Nanobody design against a rhodanese domain-containing protein

The target, a rhodanese domain-containing protein: MDAPEKPWHAAYPAPRDTEPEAWSPSQVLSLLQSGDAAAQQGKVVLVDLRRNDHEGGTIRTSINLPAQSLYPSIPTLYSMFAAAGVHTVIWYCMSSRGRGTRAAGWFSDYIADQGNAEMKSVVLQGGIKGWVAAGEEYTAYVDEYDAAHWLK

The starting nanobody (VHH): EVQLVESGGGLVKPGGSLRLSCAASGFTSDIASMAWFRQAPGKEREFVSAIFLLFLAAYARSVKGRFTISRDNAKNSLYLQMNSLRAEDTAVYYCAAQEGLANVLDPSSYEYWGQGTLVTVSS

This is the structural model for those sequences.
């Protein structure tokens, strides 16, 4: 008889913000289509939370920070992002139903604890799977895009 | 052997400008972050600016708007354009680098350091 596997987040508290703000693929695409100015100015950061499933490419400008090791790093990430003038952090994973929502909530909690009204923590609805499924306009913004990966 | 060599320090009047350079050599892997720290006599080394995660540039509050950090990844060189200099900016400026990403604001997270270049802001 096999024991149930523990969730990847079992060692960490649940986020207080269980319904973080969510942005659609079209909202994020509009941001990317305005060029790299926001990213170069450090106002928006996309975070790809995938670890073992980090395959098939990543949405342009994403930083890969696996969710499984994220929680202890949140105070440091906040401090670095705040010092860099980041106003919005967008979290996603494969579908954003688990890892993405939890990470966005954790970071939203920390922002609120710091009293920072200028920074937002949001989740990309549907994750990269939803992004790729939205069509060629979206896959054009996937770096290292591997169409064969997504046809499985 | 890993080396960081700073240059560009000197004496400048208040309101003036200087451009610091840091040449990095001897690294066997990509450098995750590079930063400038400074230390005035009798004070602790303090964060000035860092560039990390390809494009993010962080600044200490006291220099934001006056200093601009930039990095030439092809040359592994780091620059600090320092404008509107004040007497309070007088310090030895150090270049630092970390191969793995860690807290870019914390000097203890940097594995490699240059010897420093003196900046003096005085009339």
């Amino acid at each position: 008889m096999d024991a149930p596997e523990k969730p990847w987040h079992a060692a960490y508290p649940a986020p207080r913000d269980t319904e973080p703000e969510a942005w659609s693929p079209s909202q994020v695409l509009s941001l990317l289509q305005s060029g790299d100015a926001a990213a170069q100015q450090g106002k928006v950061v996309l975070v790809d939370l995938r670890r073992n499933d980090h395959e098939g490419g990543t949405i342009r400008t994403s930083i890969n920070l696996p969710a499984q090791s994220l929680y202890p790093s949140i105070p440091t990430l906040y401090s670095m992002f705040a010092a860099a003038g980041v106003h919005t952090v967008i979290w996603y994973c494969m579908s954003s139903r688990g890892r993405g929502t939890r990470a966005a909530g954790w970071f939203s909690d920390y922002i609120a604890d710091q009293g920072n009204a200028e920074m937002k923590s949001v989740v990309l609805q549907g994750g990269i799977k939803g992004w790729v499924a939205a069509g060629e306009e979206y896959t054009a913004y996937v770096d290292e895009y591997d169409a064969a990966h997504w046809l499985k | 052997e890993v080396q960081l060599v700073e240059s560009g320090g000197g004496l400048v009047k208040p309101g003036g400008s200087l451009r610091l350079s840091c040449a990095a050599s001897g690294f066997t892997s990509d450098i995750a972050s590079m930063a400038w720290f400074r230390q005035a006599p009798g004070k602790e080394r303090e964060f000035v600016s860092a560039i990390f995660l390809l494009f993010l540039a962080a600044y200490a509050r006291s220099v934001k708007g006056r200093f601009t950090i930039s990095r030439d990844n092809a040359k592994n060189s780091l620059y600090l354009q320092m404008n509107s200099l004040r007497a309070e900016d007088t310090a030895v400026y150090y270049c630092a680098a970390q191969e793995g990403l860690a807290n870019v604001l914390d000097p203890s997270s940097y594995e490699y350091w240059g010897q420093g270049t003196l900046v003096t802001v005085s009339s």

Numbering runs sequentially along each chain, not by an antibody scheme. The target site is largely nonpolar. Helices supply Gln40, Ser73, Thr76, Leu77, Ser79, Met80, Phe81, Ala83 and Ala84, strands supply Val45 and Ile63, and loops add Gly42, Thr61, Ser62 and Val86. The starting binder meets it through CDR2 and CDR3.

All structures and binding outcomes here are computed, not measured. Each design is made from, and compared with, the best so far, called the current lead.

1. What do A102I and V104F in CDR3 do to the starting binder? Predicted affinity falls sharply. Originally, binder Val104 rests on target Met80 and binder Ala102 only grazes it; afterward, no reliable bound structure emerges. Two larger side chains may crowd the helix, but their effects cannot be separated.

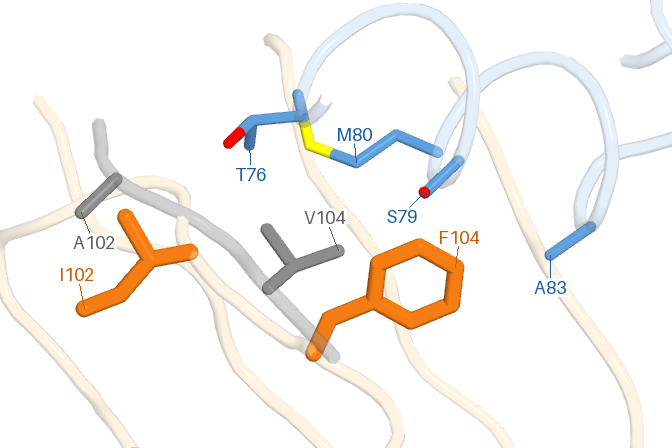
V104F and A102I near target Thr76, Ser79, Met80 and Ala83, with old side chains gray, new ones orange and target residues blue. Only one of the repeated predictions is pictured each time, with dashes for its possible hydrogen bonds; the text follows the consensus of the predictions, so the two can differ.

2. How does a design with L56F and L105I fare? It is a far poorer predicted binder. Binder Leu56 sits among target Val45, Phe81, Ala84 and Val86, while binder Leu105 lies against target Ser79, Met80 and Ala83. The new design cannot be placed with confidence. Both replacements are hydrophobic, which suggests that shape matters at one or both positions.

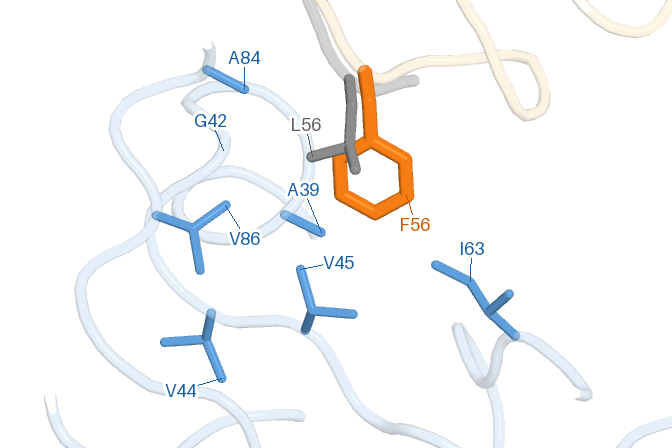
L56F overlaid on the earlier pose, near target Val45, Ile63, Ala84 and Val86.

3. What follows from A57Y with N103V? This design is predicted to bind more tightly and becomes the current lead, so both changes carry forward. Binder Tyr57, like the alanine, only brushes target Ala83 and Ala84, and binder Val103 meets target Thr76 as the asparagine does. The binder shifts, however: its Leu53 gains target Met80 and Phe81, and its Phe55 gains target Ile63. Meanwhile, its Ala58 leaves target Ala84, its Leu105 leaves target Ser79, and its Tyr59 loses a backbone hydrogen bond to target Ala83. The new nonpolar packing may outweigh these losses, though this comparison isolates neither change.

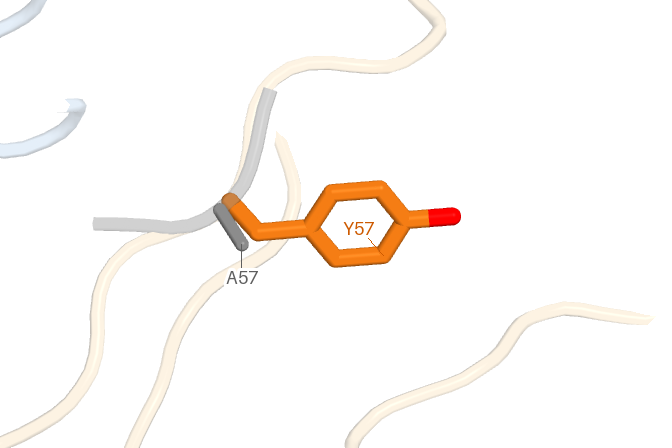
A57Y, with no target residue close enough to be drawn.

4. Does F55L in CDR2 help or hurt? It is expected to reduce affinity greatly. Binder Phe55 leans on target Ile63 in the current lead, and the leucine version has no dependable pose. The broad aromatic ring may offer a reach that leucine lacks.

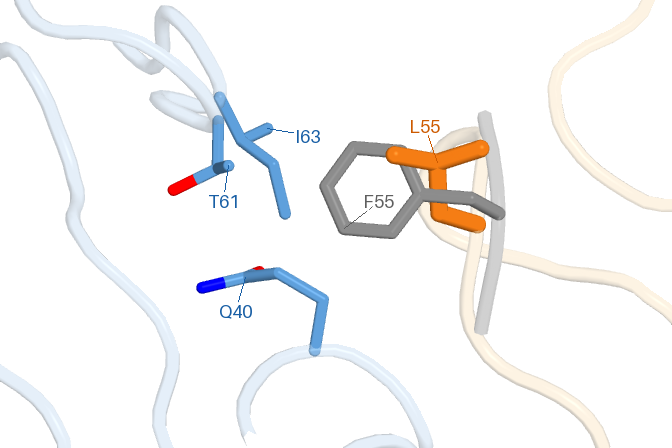
F55L overlaid on the earlier pose, near target Gln40, Thr61 and Ile63.

5. What happens with L101N and L105M? The design is predicted to bind much more weakly. Binder Leu101 covers target Met80, whereas binder Leu105 now only skims target Ala83. The new contacts are uncertain. A polar amide probably suits methionine less well than leucine does, but L105M may also contribute.

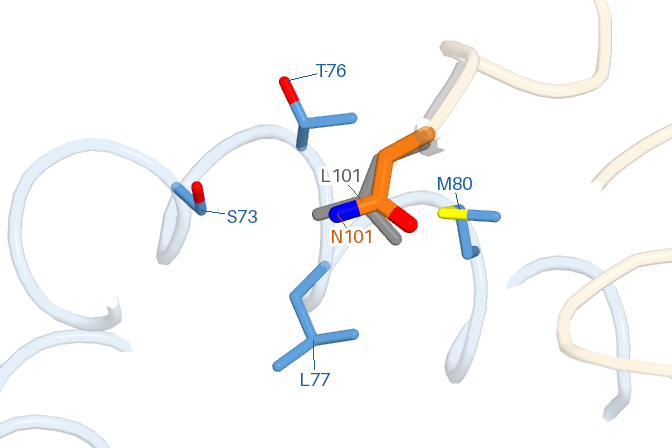
L101N overlaid on the earlier pose, near target Ser73, Thr76, Leu77 and Met80.

6. How does the binder respond to A102H? Its predicted affinity falls steeply. Binder Ala102 lies just within reach of target Thr76, Ser79 and Met80, and histidine yields no convincing complex. Since the design containing Ile102 also fares badly, there may be little spare room here.

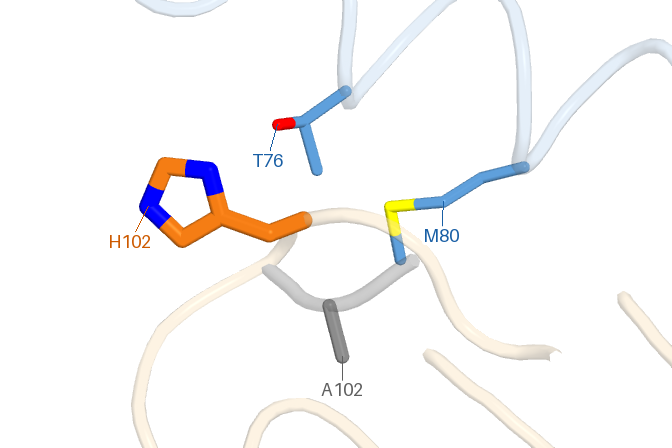
A102H overlaid on the earlier pose, near target Thr76 and Met80.

7. What comes of pairing V103N with Y110F? The result is a much poorer predicted binder. Binder residue 103 still meets target Thr76, and neither side chain at 110 contacts the target steadily. As the binder shifts, its Tyr59 hydrogen bond returns, its Ala58 regains target Ala84 and its Phe52 reaches target Phe81. However, its Leu53 leaves target Met80 and Phe81, and its Leu56 leaves target Ala84, losses that may cost more.

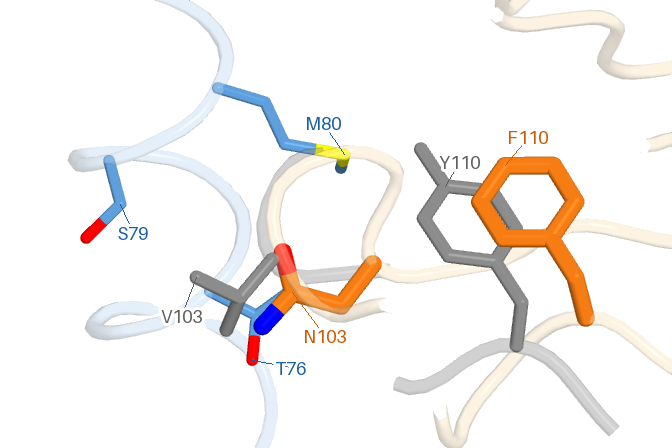
V103N and Y110F, shown with target Thr76, Ser79 and Met80.

8. Where do L101S and V103L take predicted affinity? It falls a long way. In the current lead, binder Leu101 and Val103 contact target Met80 and Thr76 respectively; the new design has no clear placement. Serine may give up useful nonpolar surface, leucine may be too long, or both.

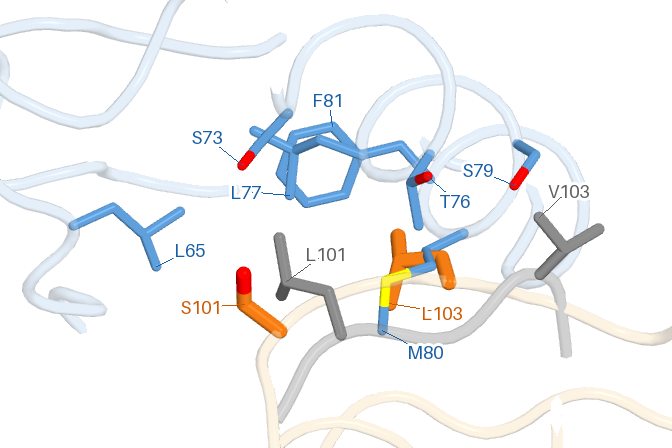
L101S and V103L overlaid on the earlier pose, near target Thr76, Leu77, Met80 and Phe81.

9. What is the effect of L53I? The nanobody is predicted to bind far more weakly. Binder Leu53 nestles against target Ile63, Met80 and Phe81, while isoleucine gives no trustworthy arrangement. The two are isomers, so branching next to the backbone is a likely problem.

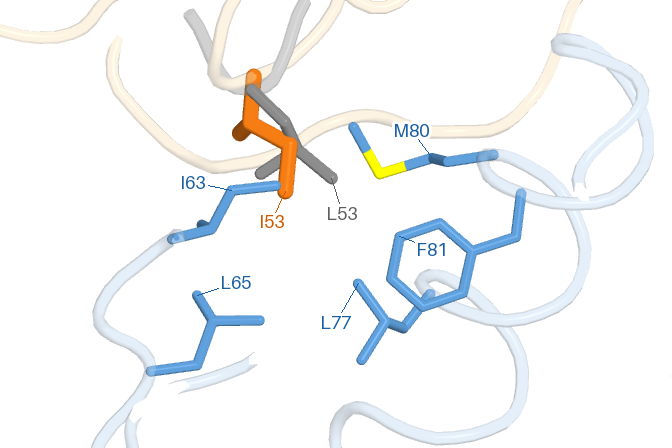
L53I overlaid on the earlier pose, near target Ile63, Met80 and Phe81.

10. How does L56M compare with the current lead? This change is expected to reduce affinity substantially. Binder Leu56 contacts target Val45, Phe81, Ala84 and Val86, and methionine leaves the pose unresolved. A flexible, unbranched chain may fill this nonpolar patch less snugly.

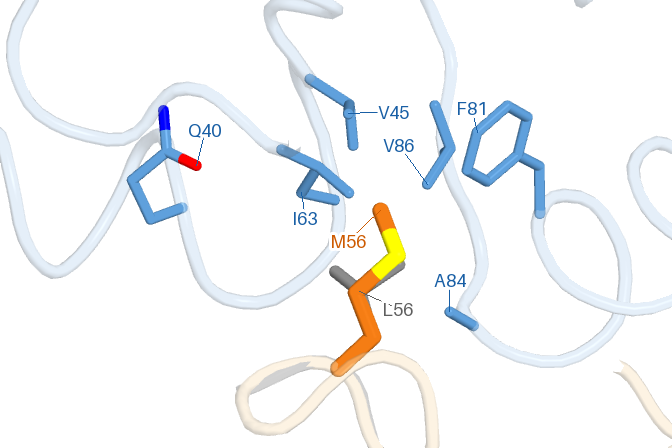
L56M overlaid on the earlier pose, near target Val45, Phe81, Ala84 and Val86.

11. What does V103N do alone? Predicted affinity falls markedly. Contact with target Thr76 persists, but the binder moves. It recovers the Tyr59 hydrogen bond, and its Ala58 and Leu56 gain target Ala84 and Gly42 respectively. Its Leu53 loses target Met80 and Phe81, and its Phe55 loses target Ile63. With binder Tyr57 unchanged, this isolates Val103 as important, perhaps because it orients the binder for CDR2 packing.

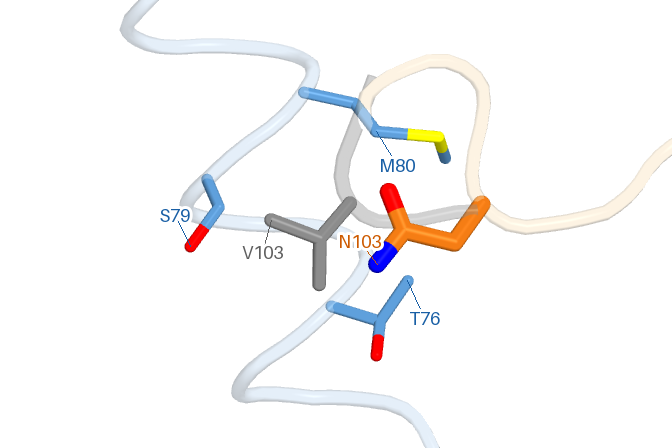
V103N beside target Thr76, Ser79 and Met80.

12. How does L53W turn out? It makes a far poorer predicted binder. Binder Leu53 fits against target Ile63, Met80 and Phe81, but no credible complex emerges with tryptophan. Its double ring is probably too bulky, and together with L53I this points to a preference for leucine's shape.

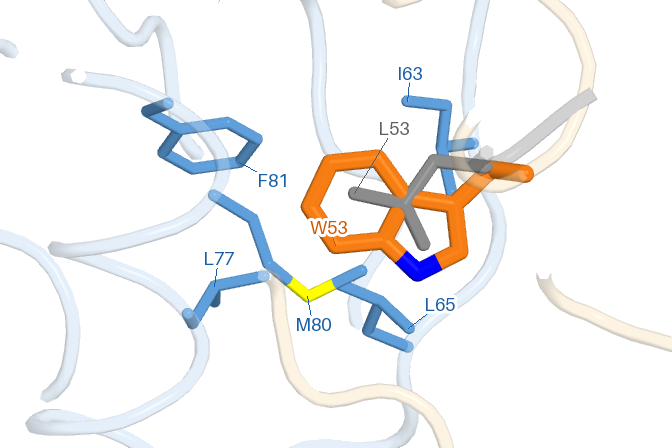
L53W overlaid on the earlier pose, near target Ile63, Met80 and Phe81.

13. What results from I31V in CDR1? Much weaker binding is predicted. Binder Ile31 makes only glancing contact with target Leu65, yet the valine design cannot be positioned reliably. So slight a contact does not explain the result.

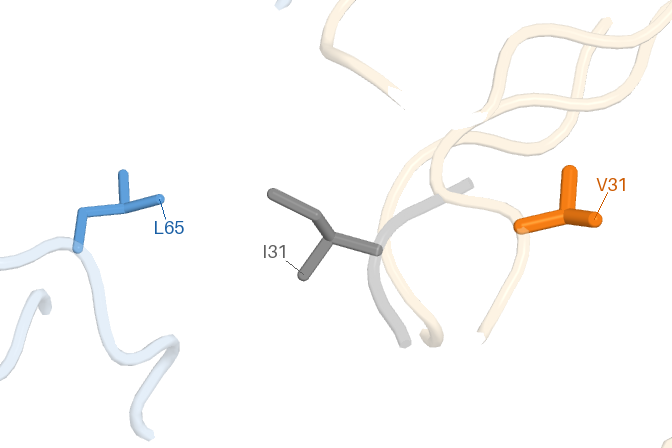
I31V overlaid on the earlier pose, near target Leu65.

14. How do F52I and V103N perform together? The pair is expected to reduce affinity severely. Binder Phe52 presses on target Met80 and Ala84, and binder Val103 on target Thr76; their replacements' contacts are uncertain. V103N is already costly alone, so the effect of losing the ring remains unknown.

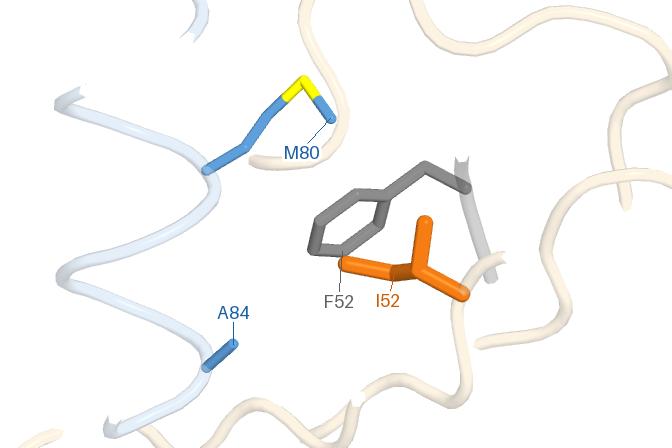
F52I beside target Met80 and Ala84.

15. What about D30S with V103N? Predicted affinity falls heavily. Binder residue 30 has no lasting target contact in either form. Binder Asn103 still meets target Thr76, and the pose shifts with the same gains and losses as in design 11, so V103N is the likely cause.

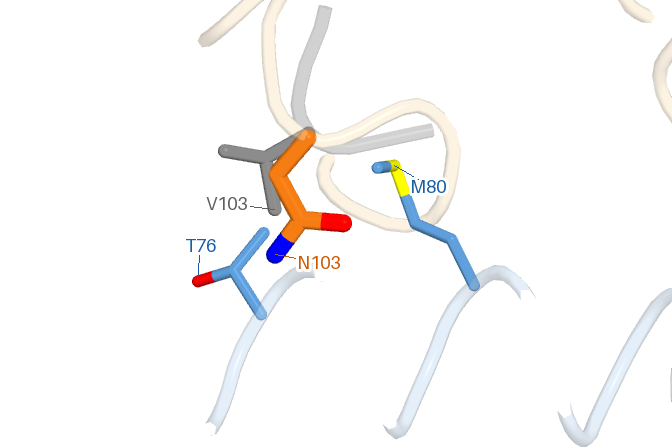
V103N near target Thr76 and Met80, with the old binder overlaid on the new pose.

16. What does S33V in CDR1 bring? Predicted affinity rises, and this design becomes the current lead. Binder Ser33 and Val33 both only graze target Met80, and binder Leu53 loses its packing against target Phe81. The contacts do not explain the gain, although valine may suit the nonpolar surroundings better than a hydroxyl does.

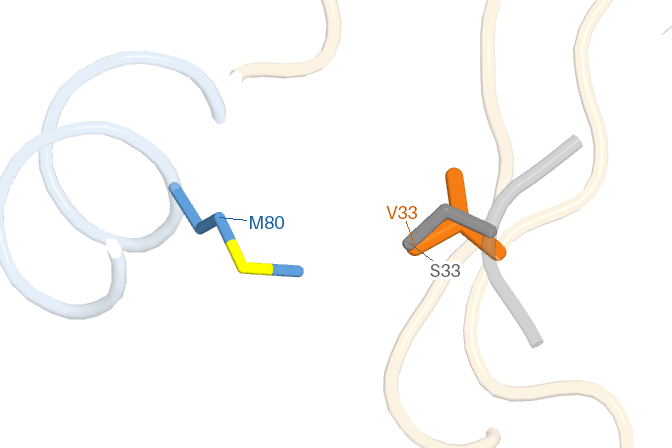
S33V beside target Met80.

Design 16, carrying S33V, A57Y and N103V, is the best overall and a better predicted binder than the start, with a confidently modelled interface. Its sequence is: EVQLVESGGGLVKPGGSLRLSCAASGFTSDIAVMAWFRQAPGKEREFVSAIFLLFLYAYARSVKGRFTISRDNAKNSLYLQMNSLRAEDTAVYYCAAQEGLAVVLDPSSYEYWGQGTLVTVSS

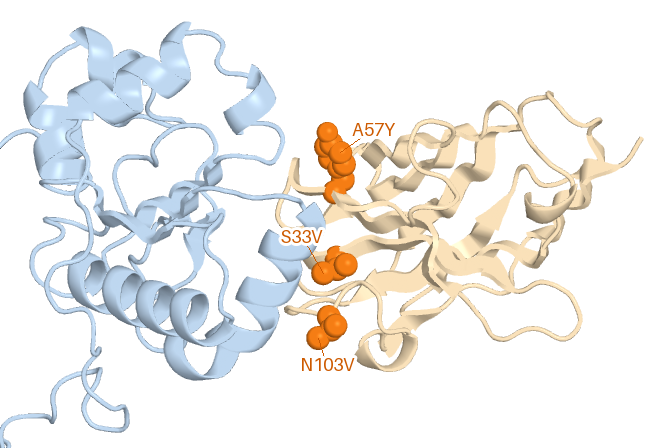
The final complex, with the target pale blue, the binder pale orange and side chains that differ from the start as orange spheres.

The predictions favor closely fitted hydrophobic side chains around target Met80, which binder Phe52, Leu53, Leu101 and Val104 all contact. The first three also reach target Ala84, Ile63 and Leu77 respectively. Binder Leu56 covers target Val45, Phe81, Ala84 and Val86, while binder Phe55 and Ala58 meet target Thr61 and Ala83 respectively.

On the binder, single changes favor leucine at 53 and 56, phenylalanine at 55, valine at 33 and 103, isoleucine at 31 and a small alanine at 102. Evidence for Phe52, Tyr57, Leu101, Val104 and Leu105 comes only from paired changes. The predictions argue against bulk at 102, asparagine at 103 even when a backbone hydrogen bond returns with it, and probably polar residues at 101. They also discourage treating hydrophobic side chains as interchangeable in CDR2, where shape appears to matter greatly.